The target is a DUF1697 domain-containing protein, and the binder is a 71-residue minibinder.

Target sequence: MAELRTLMEGLGHQAVRTHLQSGQAVFTAASGDEESLADGLAAAIERHFGFAVDVIVRDHAYLSAVVERCPFPAAELESKQLHVTYFSAPVTPDRFAGIDQQDHLPEEFRLGDRALYLYAPEGLGRSKLAERLSKPRVTKGVIATTRNWNTVRKLAELTED

Starting binder sequence, the first baseline: RRRRRRRRRLSAAERERLRRLFEEIRAFLRELFREAGAEPAGWAYDEENGVAYFILNGRLSLEIKIKDDDD

In silico complex, binder last:
């Protein structure tokens, strides 16, 4: 509890810093960026609950831009036909060099800002393209999380405060 | 041969257990952020993929993914 309150104070007060006997990470929002906050939260959750998690922090401007810049006609699609994979860091096009778009039609993907849009008109369940996009060649060194379009829109809406 | 276990469907009981776990995580985050004035204001759970989202400070999204144990 004390170390959790220290993290909370750091996030909200910027100038508050405490050291705990267990050598727990001393994080403040002032000393960290989104990555430092993510690391601190992942550690706190694992310590409290006993299982490992990945944490990614994103702001509204980014989440809204992902929705606005969708290269597919999202209003005409069902949520299960359109997915976004969020990446924790930029990915380079060479990660996709082994994937020929012509082999997967009518499924398509397009890169965005730390994101990948996947059109799968039959959904993800049997999508070979989705499977190839999840392989280590594509995801090595980054955290990748895929969400259907309803979730993508909801995240942008929920952060609009 | 080497298969992804991601495609296994969760039972109703497994989905309920994950929902309860995410609710516990939400309560933990609420306590964590209360004194900083950054309490979670919104959330969404994706039990099938083991992911929860939480909104902090009205401007930040936390995406929390439970790691797969497939190695």
């Amino acid at each position: 509890m004390a170390e959790l309150r220290t993290l909370m104070e750091g996030l909200g007060h910027q100038a508050v810093r405490t050291h705990l006997q267990s050598g727990q990470a001393v994080f403040t929002a002032a000393s960290g960026d989104e990555e430092s906050l993510a690391d601190g939260l992942a550690a706190a959750i694992e310590r409290h609950f006993g299982f490992a998690v990945d944490v990614i922090v994103r702001d509204h401007a980014y989440l809204s831009a992902v929705v606005e810049r969708c290269p597919f006609p999202a209003a005409e699609l069902e949520s299960k036909q359109l997915h976004v994979t969020y990446f924790s860091a930029p990915v380079t096009p060479d990660r996709f060099a082994g994937i020929d778009q012509q082999d997967h039609l009518p499924e398509e993907f397009r890169l965005g800002d730390r994101a990948l849009y996947l059109y799968a008109p039959e959904g993800l369940g049997r999508s070979k393209l989705a499977e190839r996009l999840s392989k280590p060649r594509v995801t090595k060194g980054v955290i990748a999380t895929t969400r259907n379009w309803n979730t993508v829109r909801k995240l942008a809406e929920l952060t609009e405060d | 041969r080497r298969r992804r276990r991601r495609r296994r469907r969760l039972s109703a009981a497994e989905r309920e257990r994950l929902r309860r776990l995410f609710e516990e995580i939400r309560a933990f985050l609420r306590e964590l952020f209360r004194e900083a004035g950054a309490e979670p204001a919104g959330w969404a759970y994706d039990e099938e993929n083991g992911v929860a989202y939480f909104i902090l400070n009205g401007r930040l999204s936390l995406e929390i993914k439970i790691k797969d144990d497939d190695d």

Everything said here about structure and binding comes from computation, and none of it has been measured.

The first variant carried a single mutation, I64T, in strand 3 of the binder. It was predicted to bind far worse than the baseline, which stayed unchanged. Ile64 had packed against the target's Ile45 and Val53. With Thr64, the model gave no reliable placement of the binder at all. Threonine is smaller and more polar than isoleucine, so it probably suited this greasy spot poorly.

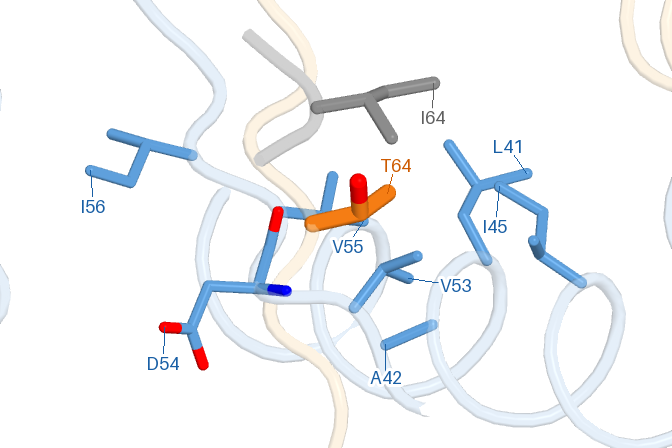
Close-up of I64T, with the old side chain in gray, the new one in orange and target residues including Ile45 and Val53 in blue. In every panel, a dashed line is a polar contact in that particular model; a bond that most other predictions lack is treated as absent in the text.

The next variant combined A38M/N49Y/I55R. It was predicted to bind better, and all three mutations were carried into the baseline. Met38, in a loop, made no steady contact, just like Ala38. Asn49 had only grazed the target's Arg147, whereas Tyr49 packed on Arg147 and Asn148 and hydrogen-bonded to the backbone of Asn148. In strand 2, Ile55 had packed on Leu158 and Thr159; Arg55 packed on His60 and Leu158 and hydrogen-bonded to His60. The added polar contacts may explain the gain, but the binder also shifted, and the three mutations were not separated.

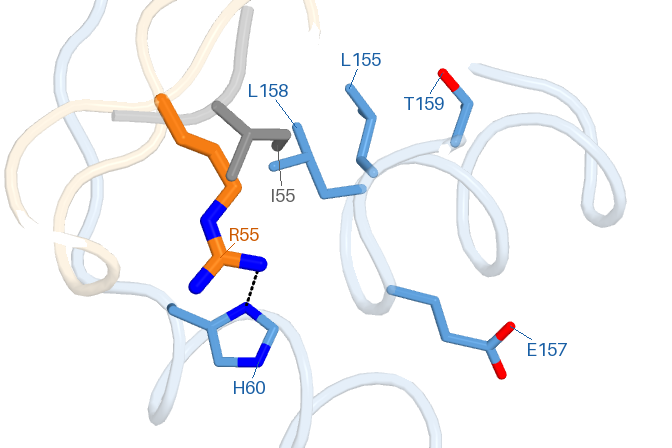
Close-up of I55R beside the target's His60, Leu158 and Thr159.

D46V/Y53F/L62M came next, and the combination was computed to be unfavorable, so the baseline stood. Asp46 had hydrogen-bonded to the target's Thr151; Val46 touched nothing steadily. Phe53 kept the packing on Leu155 and added Leu158, while Met62 reached Leu41 and Val55 as well as Val57, which Leu62 had already covered. Elsewhere, Glu48 lost its hydrogen bond to Asn148. The extra greasy contacts perhaps did not repay the lost polar ones, though no single mutation can be blamed.

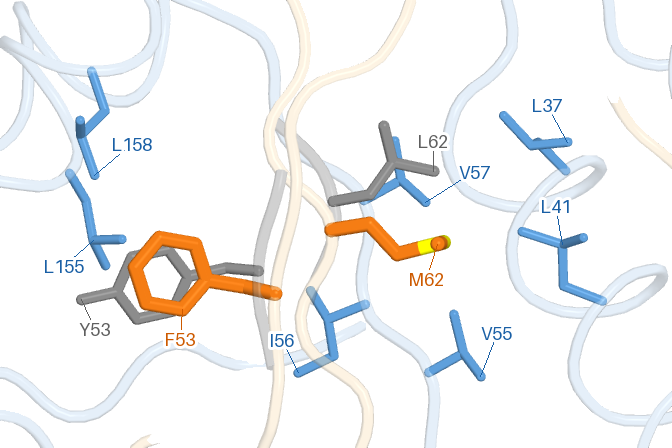
Close-up of Y53F and L62M near the target's Leu41, Val55, Val57, Leu155 and Leu158.

E48K/Y53D/K65E changed the charge at three positions. It was predicted to destabilize the complex, and the baseline was kept. Lys48 lost the hydrogen bond that Glu48 had made to the target's Asn148. Asp53 gave up the packing of Tyr53 on Leu155 for a salt bridge with Arg147. At position 65 the backbone pairing with Asp54 survived, but Glu65 placed a negative charge near that acidic residue. This repulsion is a plausible part of the loss, alongside the other two changes.

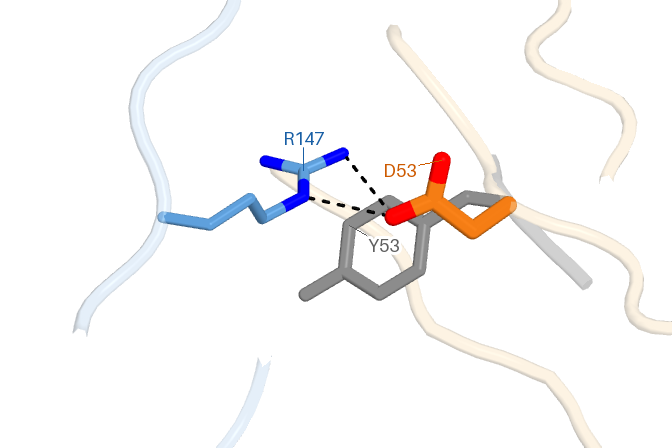
Close-up of Y53D beside the target's Arg147, with the old binder laid onto the new pose.

The variant E24F/F28Y/R59Y altered two helix 1 positions and one in strand 3. It was predicted to bind far worse, and was not adopted. Glu24 had packed on the target's Phe49; Phe24 spread over Ala44, Ile45, His48 and Phe49, the very residues Phe28 had covered. Tyr28 was left with Leu41 and Ala44. Arg59 had formed a salt bridge with the target's Asp59 and paired with His60 through its backbone; Tyr59 instead packed on Gln24 and Phe27 and hydrogen-bonded to Gln24. The binder moved, and Arg59's lost charge pairing may have contributed.

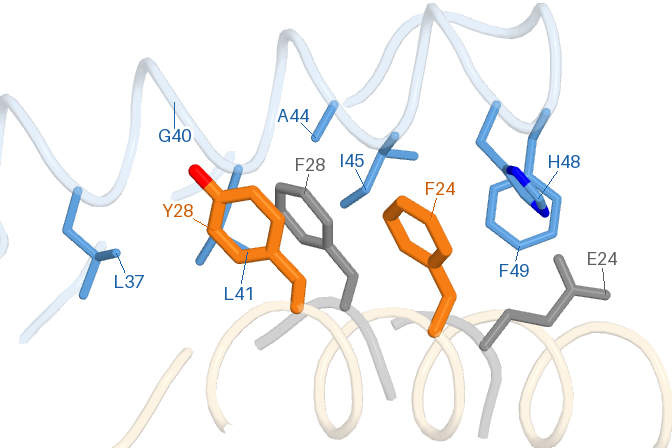
Close-up of E24F and F28Y near the target's Leu41, Ala44, Ile45, His48 and Phe49, with the old binder laid onto the new pose.

L32M/D46S paired a helix 1 mutation with one in strand 1. The pair was computed to be favorable and entered the baseline. The contacts do not account for this: Leu32 had packed on the target's Phe27, while Met32 only brushed Leu41, and Ser46 lost the hydrogen bond from Asp46 to Thr151. The one gain was Ala44 of the binder packing on Lys154.

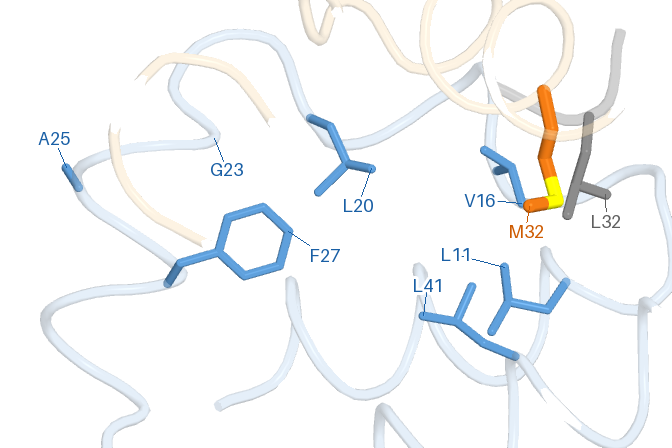
Close-up of L32M near the target's Phe27 and Leu41.

Y53T was tested alone in strand 2. It was predicted to bind far worse, leaving the baseline as it was. Tyr53 had hydrogen-bonded to the target's Arg147 and packed on Thr151 and Leu155, but Thr53 merely grazed Leu155. The pose also shifted, costing Arg26 its salt bridge with Glu160 and Ala41 its backbone pairing with the same residue. Threonine is probably too small to fill the place of the tyrosine ring.

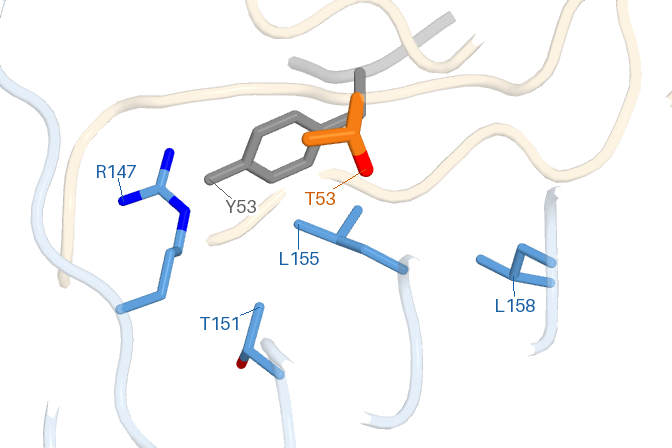
Close-up of Y53T beside the target's Arg147, Thr151 and Leu155.

R55M/G58Y was predicted to bind about as well as the baseline, which was retained. Met55 kept the packing of Arg55 on the target's His60 and Leu158 but lost its hydrogen bonds to His60 and to the backbone of Leu158. Gly58 had barely met His60, and Tyr58 found no steady partner. Preserved packing may have offset the lost hydrogen bonds.

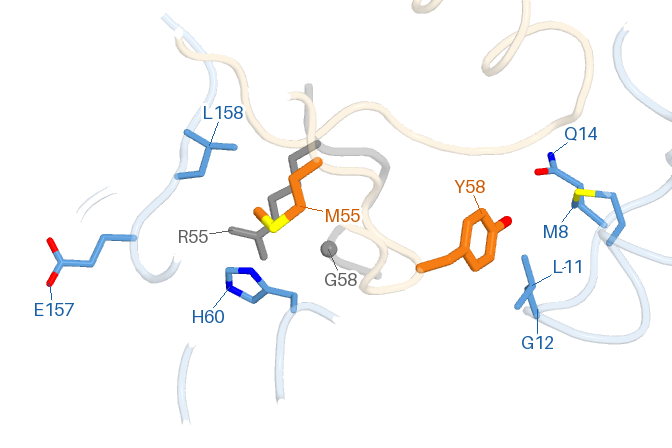
Close-up of R55M and G58Y near the target's His60 and Leu158.

L21R, a single mutation in helix 1, was predicted to bind better and joined the baseline. Both Leu21 and Arg21 packed on the target's Phe51, so the list of contacts does not explain the improvement. One possible reason is that a positive charge can interact favorably with an aromatic ring.

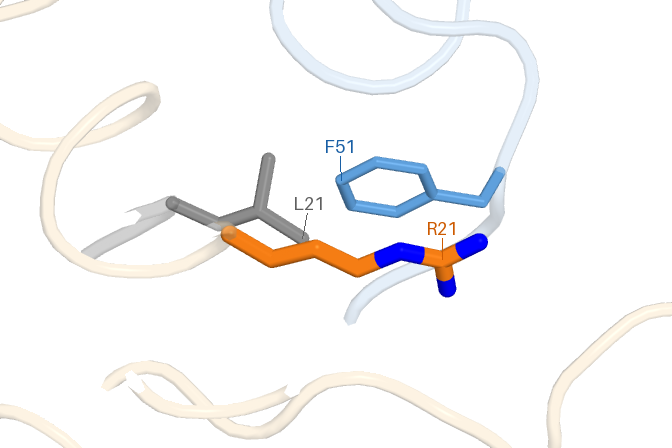
Close-up of L21R against the target's Phe51.

A41S/G42H/K65E touched strands 1 and 3. It was predicted to bind worse, and the baseline held. Ser41 lost the backbone pairing that Ala41 had made with the target's Glu160, although His42 packed on Leu158 and Glu160, which Gly42 had only skimmed. Glu65 kept its backbone bond to Asp54 but, as before, set like charges close together, a likely though unisolated penalty.

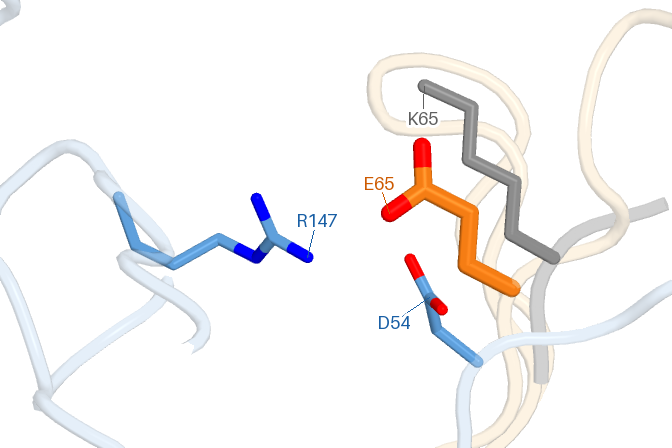
Close-up of K65E near the target's Asp54 and Arg147.

S46D/E63S was predicted to destabilize the complex strongly, and the baseline did not change. Asp46 only grazed the target's Thr151. Glu63, in strand 3, had packed on Ile56 and formed salt bridges with Arg58 and Arg147; Ser63 kept only the backbone pairing with Ile56. Losing a negative charge between two arginines is a reasonable explanation, but this pair alone cannot prove it.

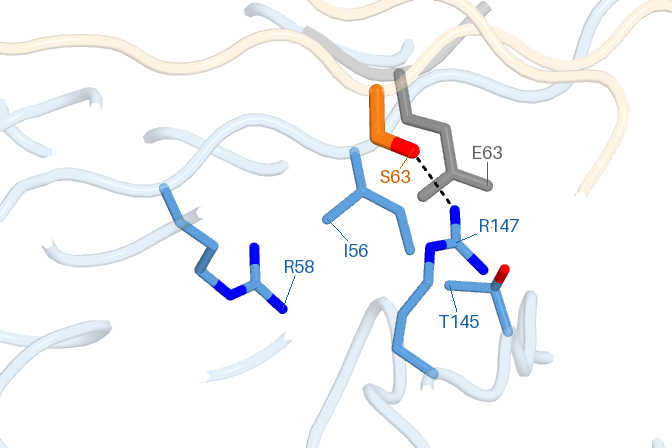
Close-up of E63S beside the target's Ile56, Arg58 and Arg147.

G42H/S61L/E63S was computed to be unfavorable, so it was set aside. His42 made no steady contact. Leu61 kept the backbone pairing of Ser61 with the target's Arg58 and added packing on Leu63 and Leu155. Ser63 again lacked both salt bridges. The new greasy contacts apparently did not compensate for the missing charge.

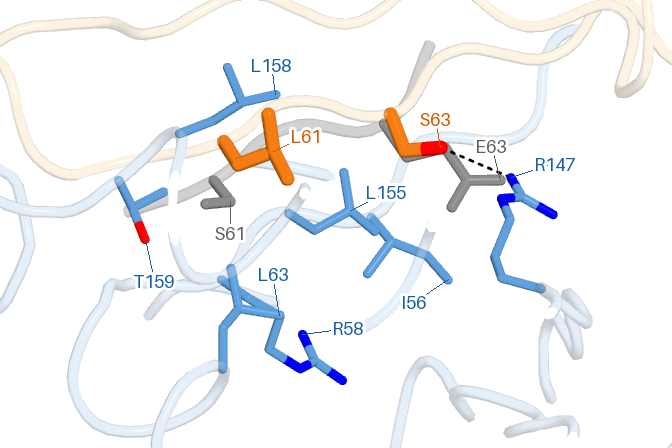
Close-up of S61L and E63S near the target's Arg58, Leu63, Arg147 and Leu155.

E24N/A41F/I66F was predicted to bind worse, and the baseline remained. Asn24 still packed on the target's Phe49, and Phe66 kept Phe51 while adding Val53. Phe41, however, lost Ala41's backbone pairing with Glu160 and only skimmed the residues around it. That lost pairing may have mattered, but the mutations were not tested apart.

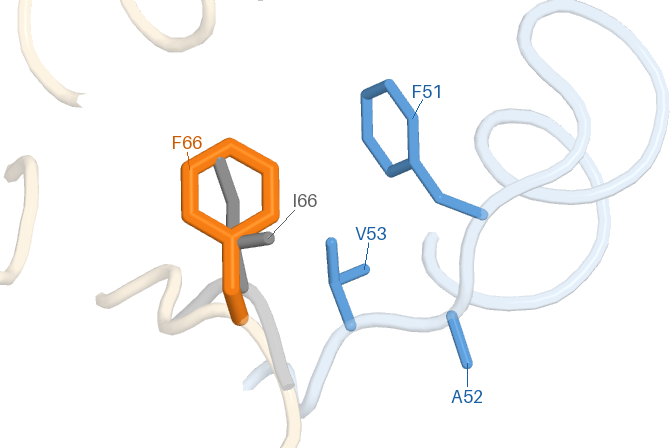
Close-up of I66F against the target's Phe51 and Val53.

G42H/S61L, this time with Glu63 intact, was predicted to bind worse than the baseline, which was kept. His42 packed on the target's Leu158, and Leu61 packed on Leu63, Leu155, Leu158 and Thr159. Yet the pose shifted, and Ala41 lost its pairing with Glu160 and Glu48 its hydrogen bond to Asn148. The added bulk may have disturbed these neighbors.

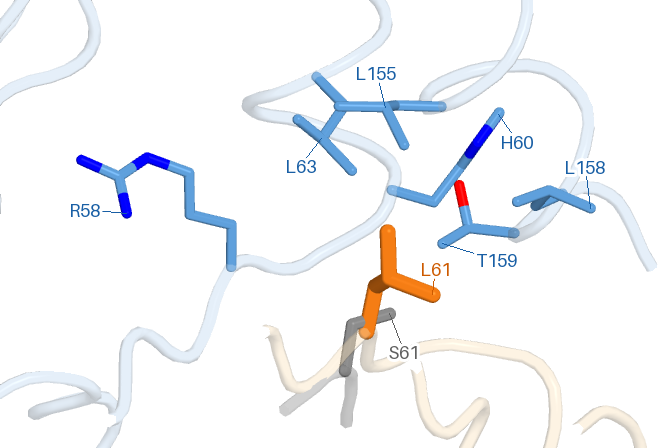
Close-up of S61L near the target's Leu63, Leu155, Leu158 and Thr159.

E63S was also tested on its own. It was predicted to bind far worse, and the baseline stayed in place. Ser63 kept the backbone bond to the target's Ile56 but lost the packing there and the salt bridges with Arg58 and Arg147. With no other mutation present, the loss belongs to this change, most likely because serine carries no charge to pair with the arginines.

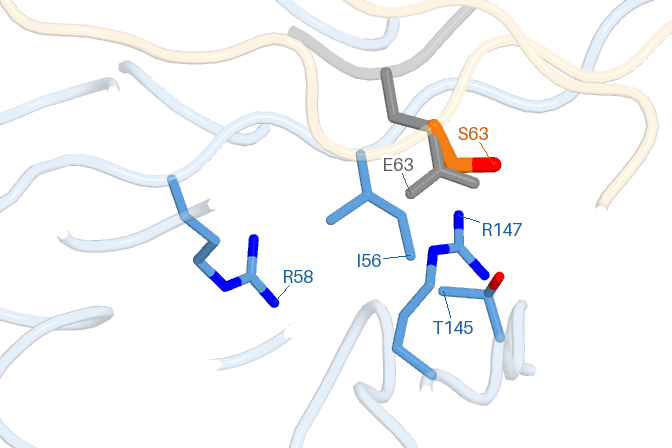
Close-up of E63S alone beside the target's Ile56, Arg58 and Arg147.

F28V/G42T was predicted to bind far worse, and it was not carried forward. Phe28 had packed on the target's Ala44, Ile45, His48 and Phe49; Val28 kept only Phe49. Thr42 barely touched Leu158, much as Gly42 had. Valine's smaller side chain probably left the helix 1 contact underfilled, though the mutations came together.

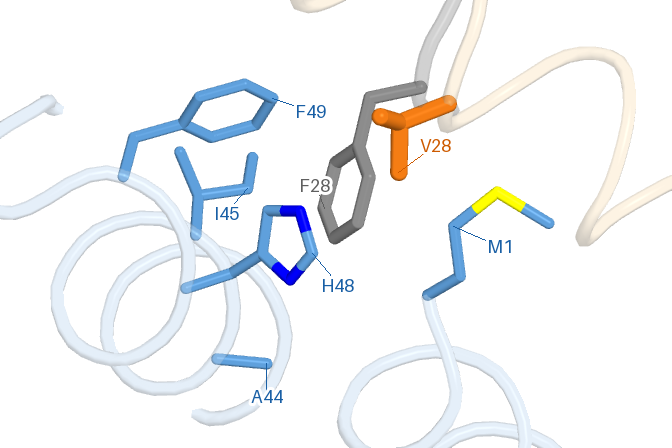
Close-up of F28V near the target's Ala44, Ile45, His48 and Phe49.

The overall best design was therefore the baseline set by L21R, which also carries L32M/A38M/D46S/N49Y/I55R. It was predicted to bind far better than the starting design.

Final binder sequence: RRRRRRRRRLSAAERERLRRRFEEIRAFLREMFREAGMEPAGWAYSEEYGVAYFRLNGRLSLEIKIKDDDD

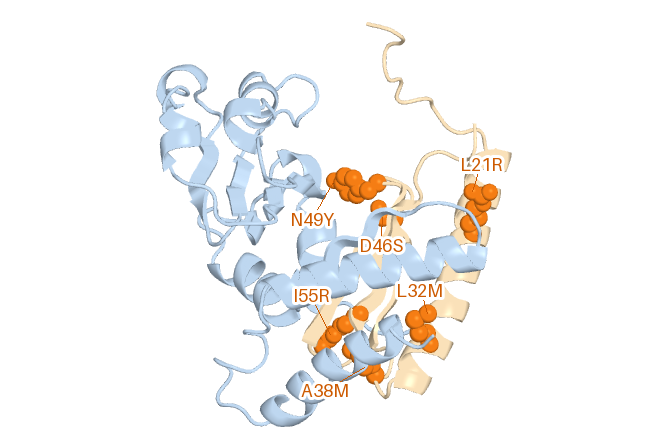
The whole final complex, with the target in pale blue, the binder in pale orange and the side chains that differ from the start as orange spheres.

For this target, the predictions favor a binder that matches its mix of greasy and charged surface. The clearest evidence comes from mutations tested alone. Position 63 wants a negative charge facing Arg58 and Arg147, position 53 a large aromatic side chain with a polar group, here tyrosine, near Arg147, Thr151 and Leu155, and position 64 a greasy side chain such as isoleucine against Ile45 and Val53. At position 21, arginine was preferred to leucine beside Phe51.

Other lessons are less certain because mutations came together. Phenylalanine at position 28 seems to suit the patch from Ala44 to Phe49, since variants with tyrosine or valine there fared far worse. Lysine at position 65 fits beside Asp54, and both variants with glutamate there did worse. Tyrosine at position 49 arrived with a gain, as did arginine at 55, although methionine at 55 was tolerated alongside G58Y. Small residues at 41 and 42 look safest near Glu160, and serine at 61 did better than leucine in both comparisons.

The predictions advise against placing acidic side chains near Asp54, removing the charge that faces the two arginines, or shrinking the large side chains at 28 and 53. They also caution against judging a mutation by its added contacts alone: leucine at 61 gained packing, yet each variant containing it was predicted to bind worse.